Designing a nanobody against a cadherin domain of protocadherin-15

The target, a cadherin domain of human protocadherin-15: RPLTYQAAIPELRTPEELNPIIVTPPIQAIDQDRNIQPPSDRPGILYSILVGTPEDYPRFFHMHPRTAELSLLEPVNRDFHQKFDLVIKAEQDNGHPLPAFAGLHIEILDENNQSPYF

The starting binder, a nanobody (VHH): EVQLVESGGGVVQPGGSLRLSCAASGFTFRYVEMAWYRQAAGIERELIASIDYDGDTNYVDSVKGRFTISRDNSENTMYLQMNSLRAEDTGLYYCARILYPGGEPYYWGQGTLVTVSS

Co-folded model of the target and the binder:
Amino acid sequence: RPLTYQAAIPELRTPEELNPIIVTPPIQAIDQDRNIQPPSDRPGILYSILVGTPEDYPRFFHMHPRTAELSLLEPVNRDFHQKFDLVIKAEQDNGHPLPAFAGLHIEILDENNQSPYF
Amino acid sequence: EVQLVESGGGVVQPGGSLRLSCAASGFTFRYVEMAWYRQAAGIERELIASIDYDGDTNYVDSVKGRFTISRDNSENTMYLQMNSLRAEDTGLYYCARILYPGGEPYYWGQGTLVTVSS
Repeated sequence: RPLTYQAAIPELRTPEELNPIIVTPPIQAIDQDRNIQPPSDRPGILYSILVGTPEDYPRFFHMHPRTAELSLLEPVNRDFHQKFDLVIKAEQDNGHPLPAFAGLHIEILDENNQSPYF
Repeated sequence: EVQLVESGGGVVQPGGSLRLSCAASGFTFRYVEMAWYRQAAGIERELIASIDYDGDTNYVDSVKGRFTISRDNSENTMYLQMNSLRAEDTGLYYCARILYPGGEPYYWGQGTLVTVSS
């Protein structure tokens, strides 16, 4: 069963205040061809957000294609967006085997919330 | 709040040049795809040029070789250098932020007018 990655960010904060977004566990895909090529020739992993809900998620999130680092693009207002559910794609950059998919849940925290979360 | 503010429009003779600027604020400019659109009287807005996160550019055939899109991530500004201007280049030029690769713009500027006439 695939893992669902988790993140939580407070509403109404600027990208400068929050980036990079902490994802738990850290997003990482395993290269299944590890024993075939020398390290200098080994294809890398390309990460992207394939789809998500709500559909306007691209207003808010960017994923770095090489590191999977998640960045906020503009502040989120919890009155309109309480959560996001995204599908992350990981594929080799040589056009070979089937991509891998994982879920990413992002919870938007009420600005008045005082308790930390795990 | 997201703002896109175009400037640099004006009146120019055929064969002349103009440089348009789009100052962006309210979002993480360096991670988003940006585009220029043009609207002539009585016509829908049409894509002219786009520039993605990595600096890859695309142009429609009618402006290729004459127009150059660029970005300065340190100034949160996109540019359109327009050379060899023709009467058919007259119109309102809009800065746009693209949400999906190859998708429709979500945020628009107010437009800056370019008039090419004798």

The site on the target comprises P15, Y57, P58 and R59 in helices, H62, S71 and L72 in strands, and N19, E55, L73, E74 and P75 in loops. Residues are numbered sequentially along each chain, not by an antibody scheme. Nothing here is measured: all structures and effects on binding are a model's predictions. Each design makes one substitution in the baseline, the best binder so far, and is compared with it.

1. The binder's Y106, in CDR3, lies against the target's R59 and hydrogen-bonds to it. What does Y106->F do? The substitution is predicted to be tolerated, with no clear gain, so the baseline keeps its tyrosine. F106 loses the hydrogen bond but still rests on R59, which suggests that the hydroxyl contributes little.

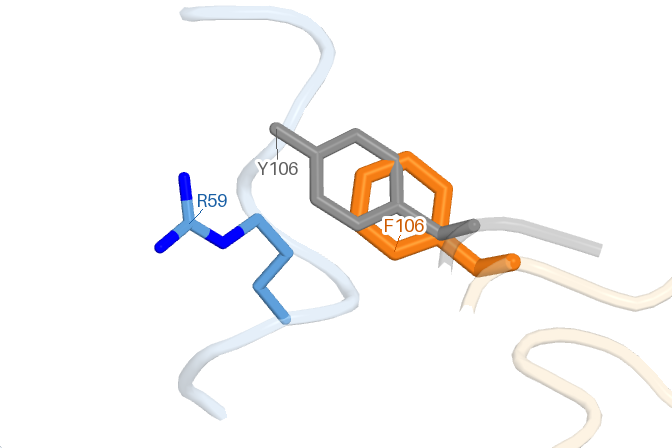
Y106->F beside the target's R59, with the old side chain in gray, the new one in orange and the target in blue. These views use one predicted model apiece and draw its polar contacts as dashes; the text follows the consensus of the predictions, so the two can differ.

2. In CDR1, T28 sits against the target's L73, hydrogen-bonds to the backbone of L72 and L73, and pairs its own backbone with that of L73. How does T28->V fare? It comes out ahead in the prediction and becomes the baseline. Valine gives up the side-chain hydrogen bonds, keeps the backbone pairing, and nestles against the target's P15 as well as L73. A methyl group probably suits these nonpolar neighbors better than a hydroxyl does.

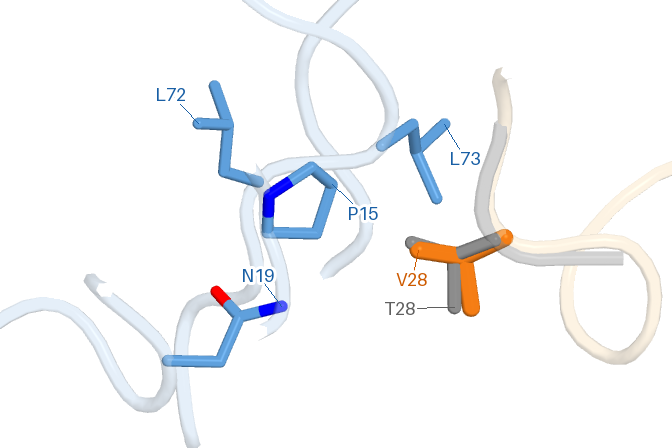
T28->V with the target's P15, N19, L72 and L73.

3. The ring of Y31, also in CDR1, lies across the target's H62, S71 and L73. What follows from Y31->Q? The design is predicted to bind far worse and is set aside. The model cannot place this binder reliably, so new contacts are unknown. A flexible, polar glutamine is probably a poor substitute for a broad aromatic face.

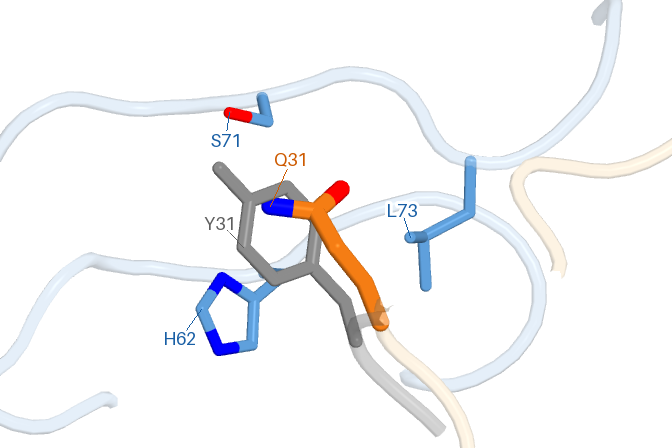
Y31->Q with the target's H62, S71 and L73.

4. G26 in CDR1 only grazes the target's L73, E74 and P75. What is the effect of adding a methyl group with G26->A? Predicted binding is about the same, and the baseline stands. Alanine brushes E74 and P75, so there seems to be room for a small side chain but little for it to gain.

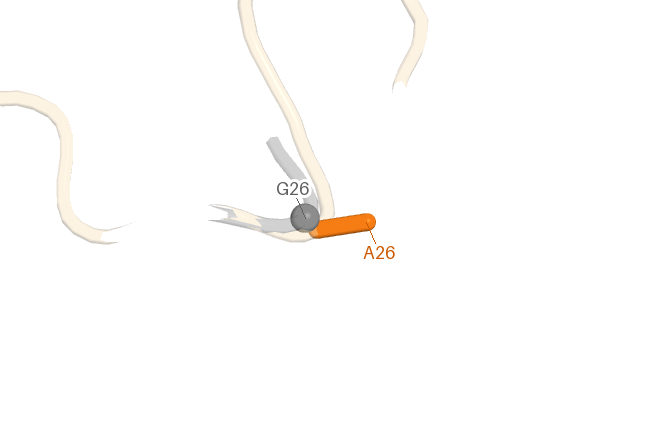
G26->A, with no target residue near enough to draw.

5. V32 in CDR1 makes only light contact with the target's L73. How does V32->S compare? It is expected to reduce affinity, so valine stays. Serine has no lasting contact with the target. Elsewhere, the binder's Y100 loses its hydrogen bond to the target's E55 backbone, and Y106 loses its bond to the target's R59. Valine may therefore work indirectly, by supporting the shape of the binding loops.

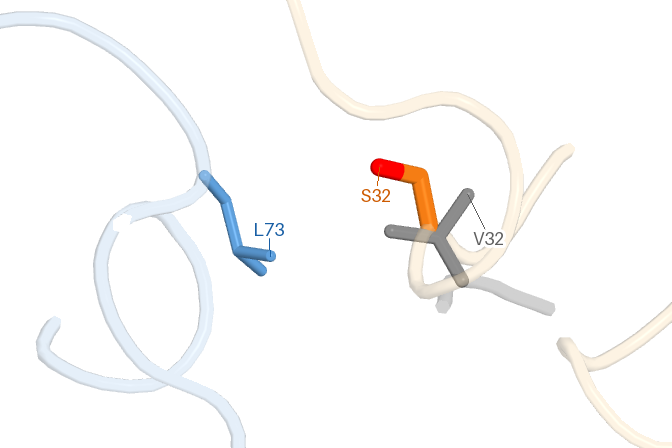
V32->S near the target's L73.

6. The baseline's V28 rests on the target's P15 and L73 and pairs with the L73 backbone. What happens with V28->D? This design falls far behind in the prediction and is dropped. Aspartate is modelled with the same contacts, so these alone do not explain the result. The likely cost is stripping water from a charged group in a nonpolar spot that accepts threonine and prefers valine.

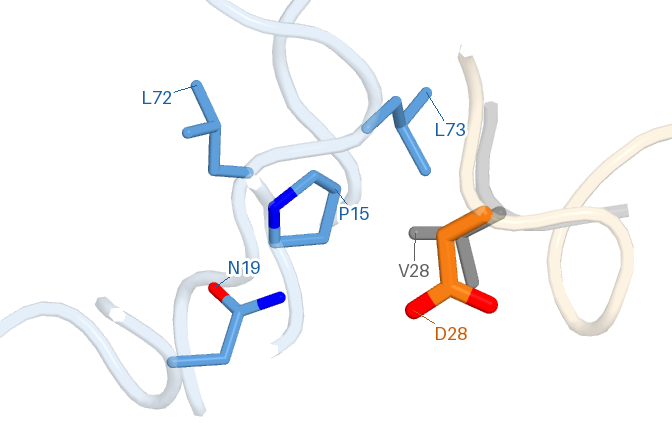
V28->D with the target's P15, N19, L72 and L73.

7. Y107 in CDR3 hydrogen-bonds to the target's R59 and E74. What comes of exchanging rings with Y107->H? The substitution is predicted to be severely damaging and is not kept. No trustworthy arrangement of the complex emerges. Histidine can form hydrogen bonds too, but it may be too short to reach the partners of the tyrosine.

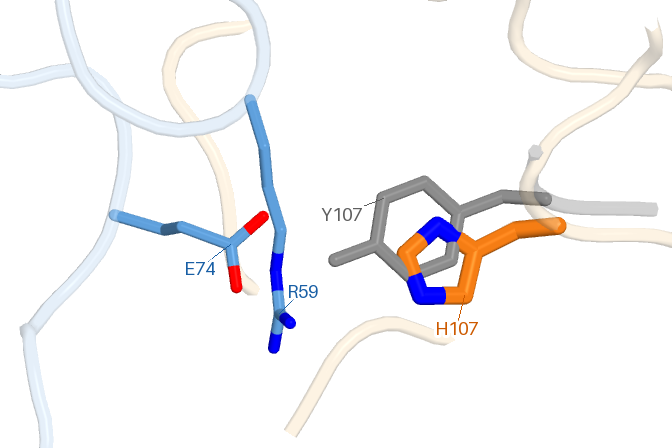
Y107->H with the target's R59 and E74.

8. G103 in CDR3 has no consistent contact with the target. What does G103->R bring? It is expected to enhance affinity, and it joins V28 in the baseline. The arginine forms a salt bridge with the target's E55, and the binder's Y100 now also leans on E55. A long, positive side chain appears to reach an acidic group that glycine leaves unused.

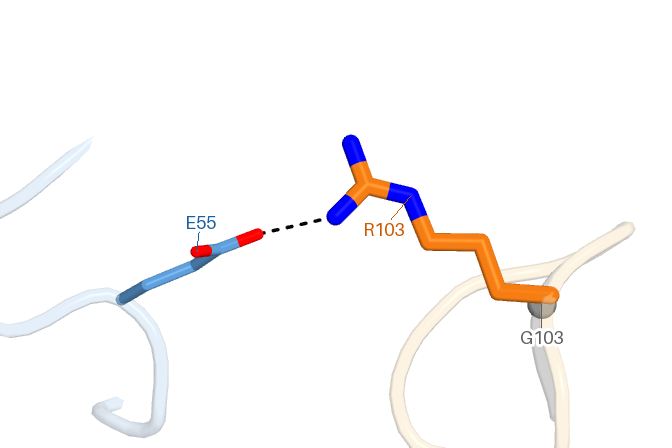
G103->R with the target's E55.

9. Y100 in CDR3 lies against the target's E55 and P58 and hydrogen-bonds to the E55 backbone. Where does Y100->N leave the design? It is predicted to bind much worse, and tyrosine is retained. Asparagine merely skims P58, while the binder also loses the R103 salt bridge to E55 and the Y106 hydrogen bond to R59. The large ring probably both covers the target and steadies its neighbors in CDR3.

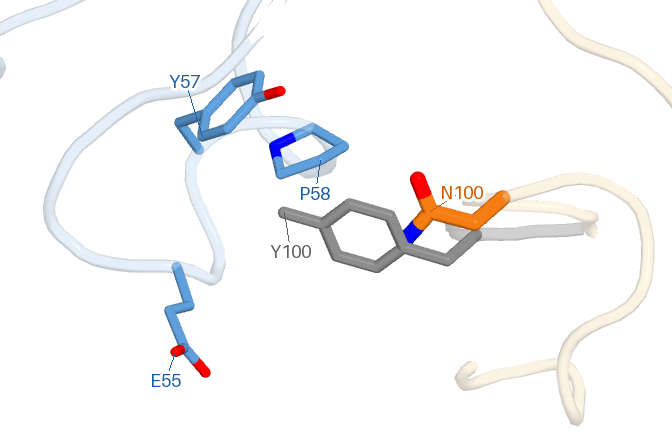
Y100->N with the target's E55, Y57 and P58.

10. R97 in CDR3 forms a salt bridge with the target's E74 and a hydrogen bond to the backbone of R59. How does R97->W turn out? The prediction puts it far behind the baseline, which is unchanged. The binder's position becomes uncertain. Tryptophan cannot replace the charge pairing, and its rigid bulk may also fit badly.

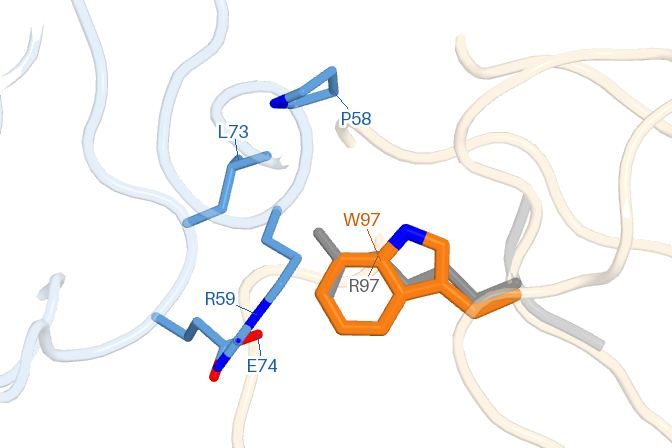
R97->W with the target's P58, R59, L73 and E74.

11. F27 in CDR1 is in only marginal contact with the target's L73 and E74. What about F27->M? It is expected to hurt binding, so phenylalanine remains. Methionine touches the same residues just as lightly, and the binder's R97 gains a hydrogen bond to the target's P58 backbone. The contacts do not account for the decline; perhaps the ring helps hold CDR1 in shape.

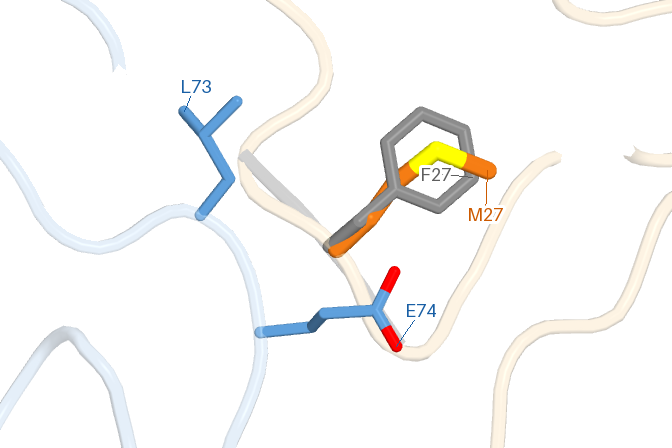
F27->M near the target's L73 and E74.

12. The binder's Y106 still rests on the target's R59 and hydrogen-bonds to it. What does Y106->V do? This design comes out behind in the prediction and is not carried forward. Valine makes no stable contact with the target, although the binder's Y100 picks up a hydrogen bond to the target's D56 backbone. Since phenylalanine is tolerated here, the useful feature seems to be a ring that reaches R59.

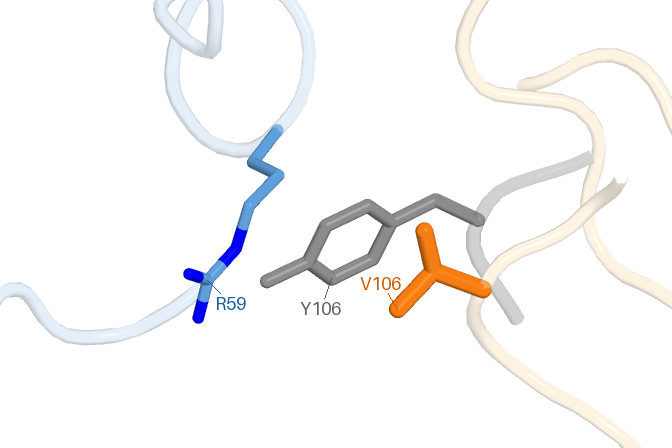
Y106->V beside the target's R59.

13. The binder's R97 pairs with the target's E74 and bonds to the R59 backbone. What is the result of reversing its charge with R97->D? A large loss of affinity is expected, and arginine stays. The model settles on no reliable placement. Aspartate is short and would probably repel E74. Together with the tryptophan result, this points to a need for both reach and positive charge.

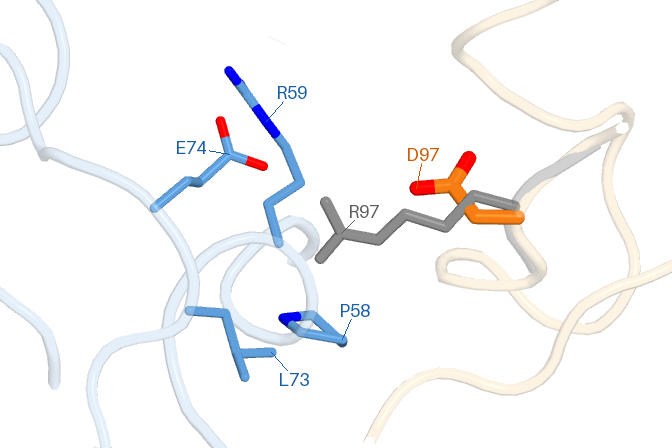
R97->D, laid onto the earlier design's pose, with the target's P58, R59, L73 and E74.

14. Y53 in CDR2 sits against the target's H62. How does Y53->I compare? It is predicted to be advantageous and enters the baseline alongside V28 and R103. Isoleucine only brushes H62, so the contacts offer no clear reason for the gain. Possibly the smaller side chain lets the surrounding interface settle more comfortably.

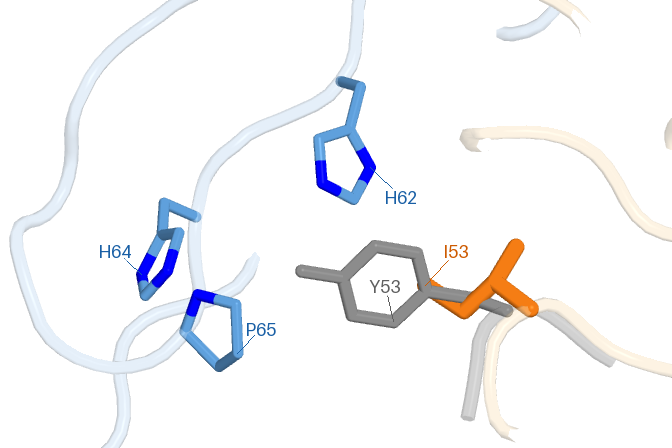
Y53->I with the target's H62, H64 and P65.

15. E33 in CDR1 makes no persistent contact with the target. What happens when E33->D shortens it? The design comes out about level in the prediction, so the baseline keeps glutamate. Aspartate does not engage the target either, and the length of this acidic side chain seems to matter little.

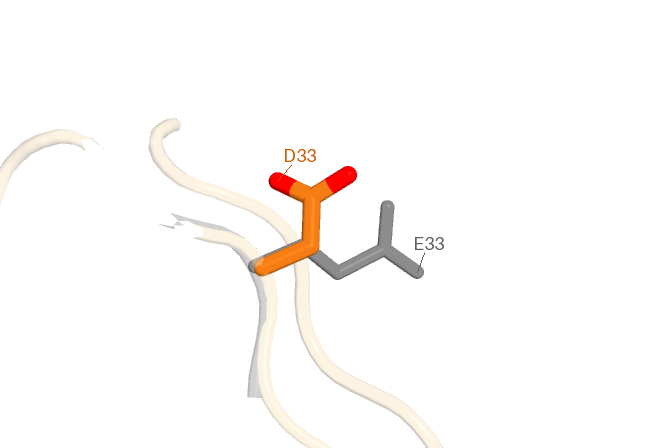
E33->D, with no target residue close enough to show.

16. The baseline's R103 forms a salt bridge with the target's E55. What does R103->F do? It is expected to hurt binding badly and is discarded. Phenylalanine finds no lasting contact, and the binder's Y100 no longer leans on E55. The advantage of arginine over glycine thus probably comes from charge pairing rather than size alone.

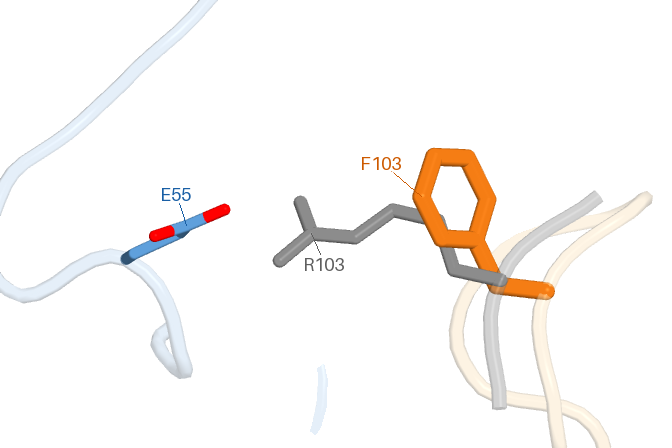
R103->F with the target's E55.

The best design overall is design 14, which carries T28->V, Y53->I and G103->R. It is predicted to bind far better than the starting nanobody, and its interface is modelled with confidence.

Its sequence: EVQLVESGGGVVQPGGSLRLSCAASGFVFRYVEMAWYRQAAGIERELIASIDIDGDTNYVDSVKGRFTISRDNSENTMYLQMNSLRAEDTGLYYCARILYPGREPYYWGQGTLVTVSS

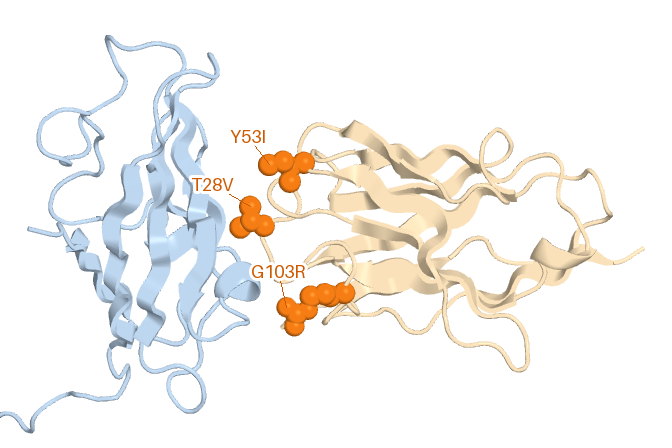
The whole final complex, with the target in pale blue, the binder in pale orange and the side chains that differ from the start as orange spheres.

The predictions favor a binder that meets the target's patch around L73 with CDR1 and its charged residues E55, R59 and E74 with CDR3. In CDR1, they favor a small nonpolar side chain at 28 against P15 and L73, with the backbone pairing intact, and a tyrosine at 31 across H62, S71 and L73. The binder's F27 and V32 are worth keeping despite their slight contacts, and in CDR2 isoleucine is preferred to tyrosine at 53.

In CDR3, the predictions favor arginines at 97 and 103, paired with the target's E74 and E55 respectively. They also favor tyrosine at 100 over E55 and P58, tyrosine at 107 reaching R59 and E74, and an aromatic ring at 106 on R59, with or without a hydroxyl. The binder's L99 rests on P58 and R59, but no alternative to it is tested. The substitutions to avoid, by these predictions, are those that put an acid at 28 or 97, trade either arginine for an aromatic residue, or replace the tyrosines at 31, 100, 106 and 107 with markedly shorter side chains.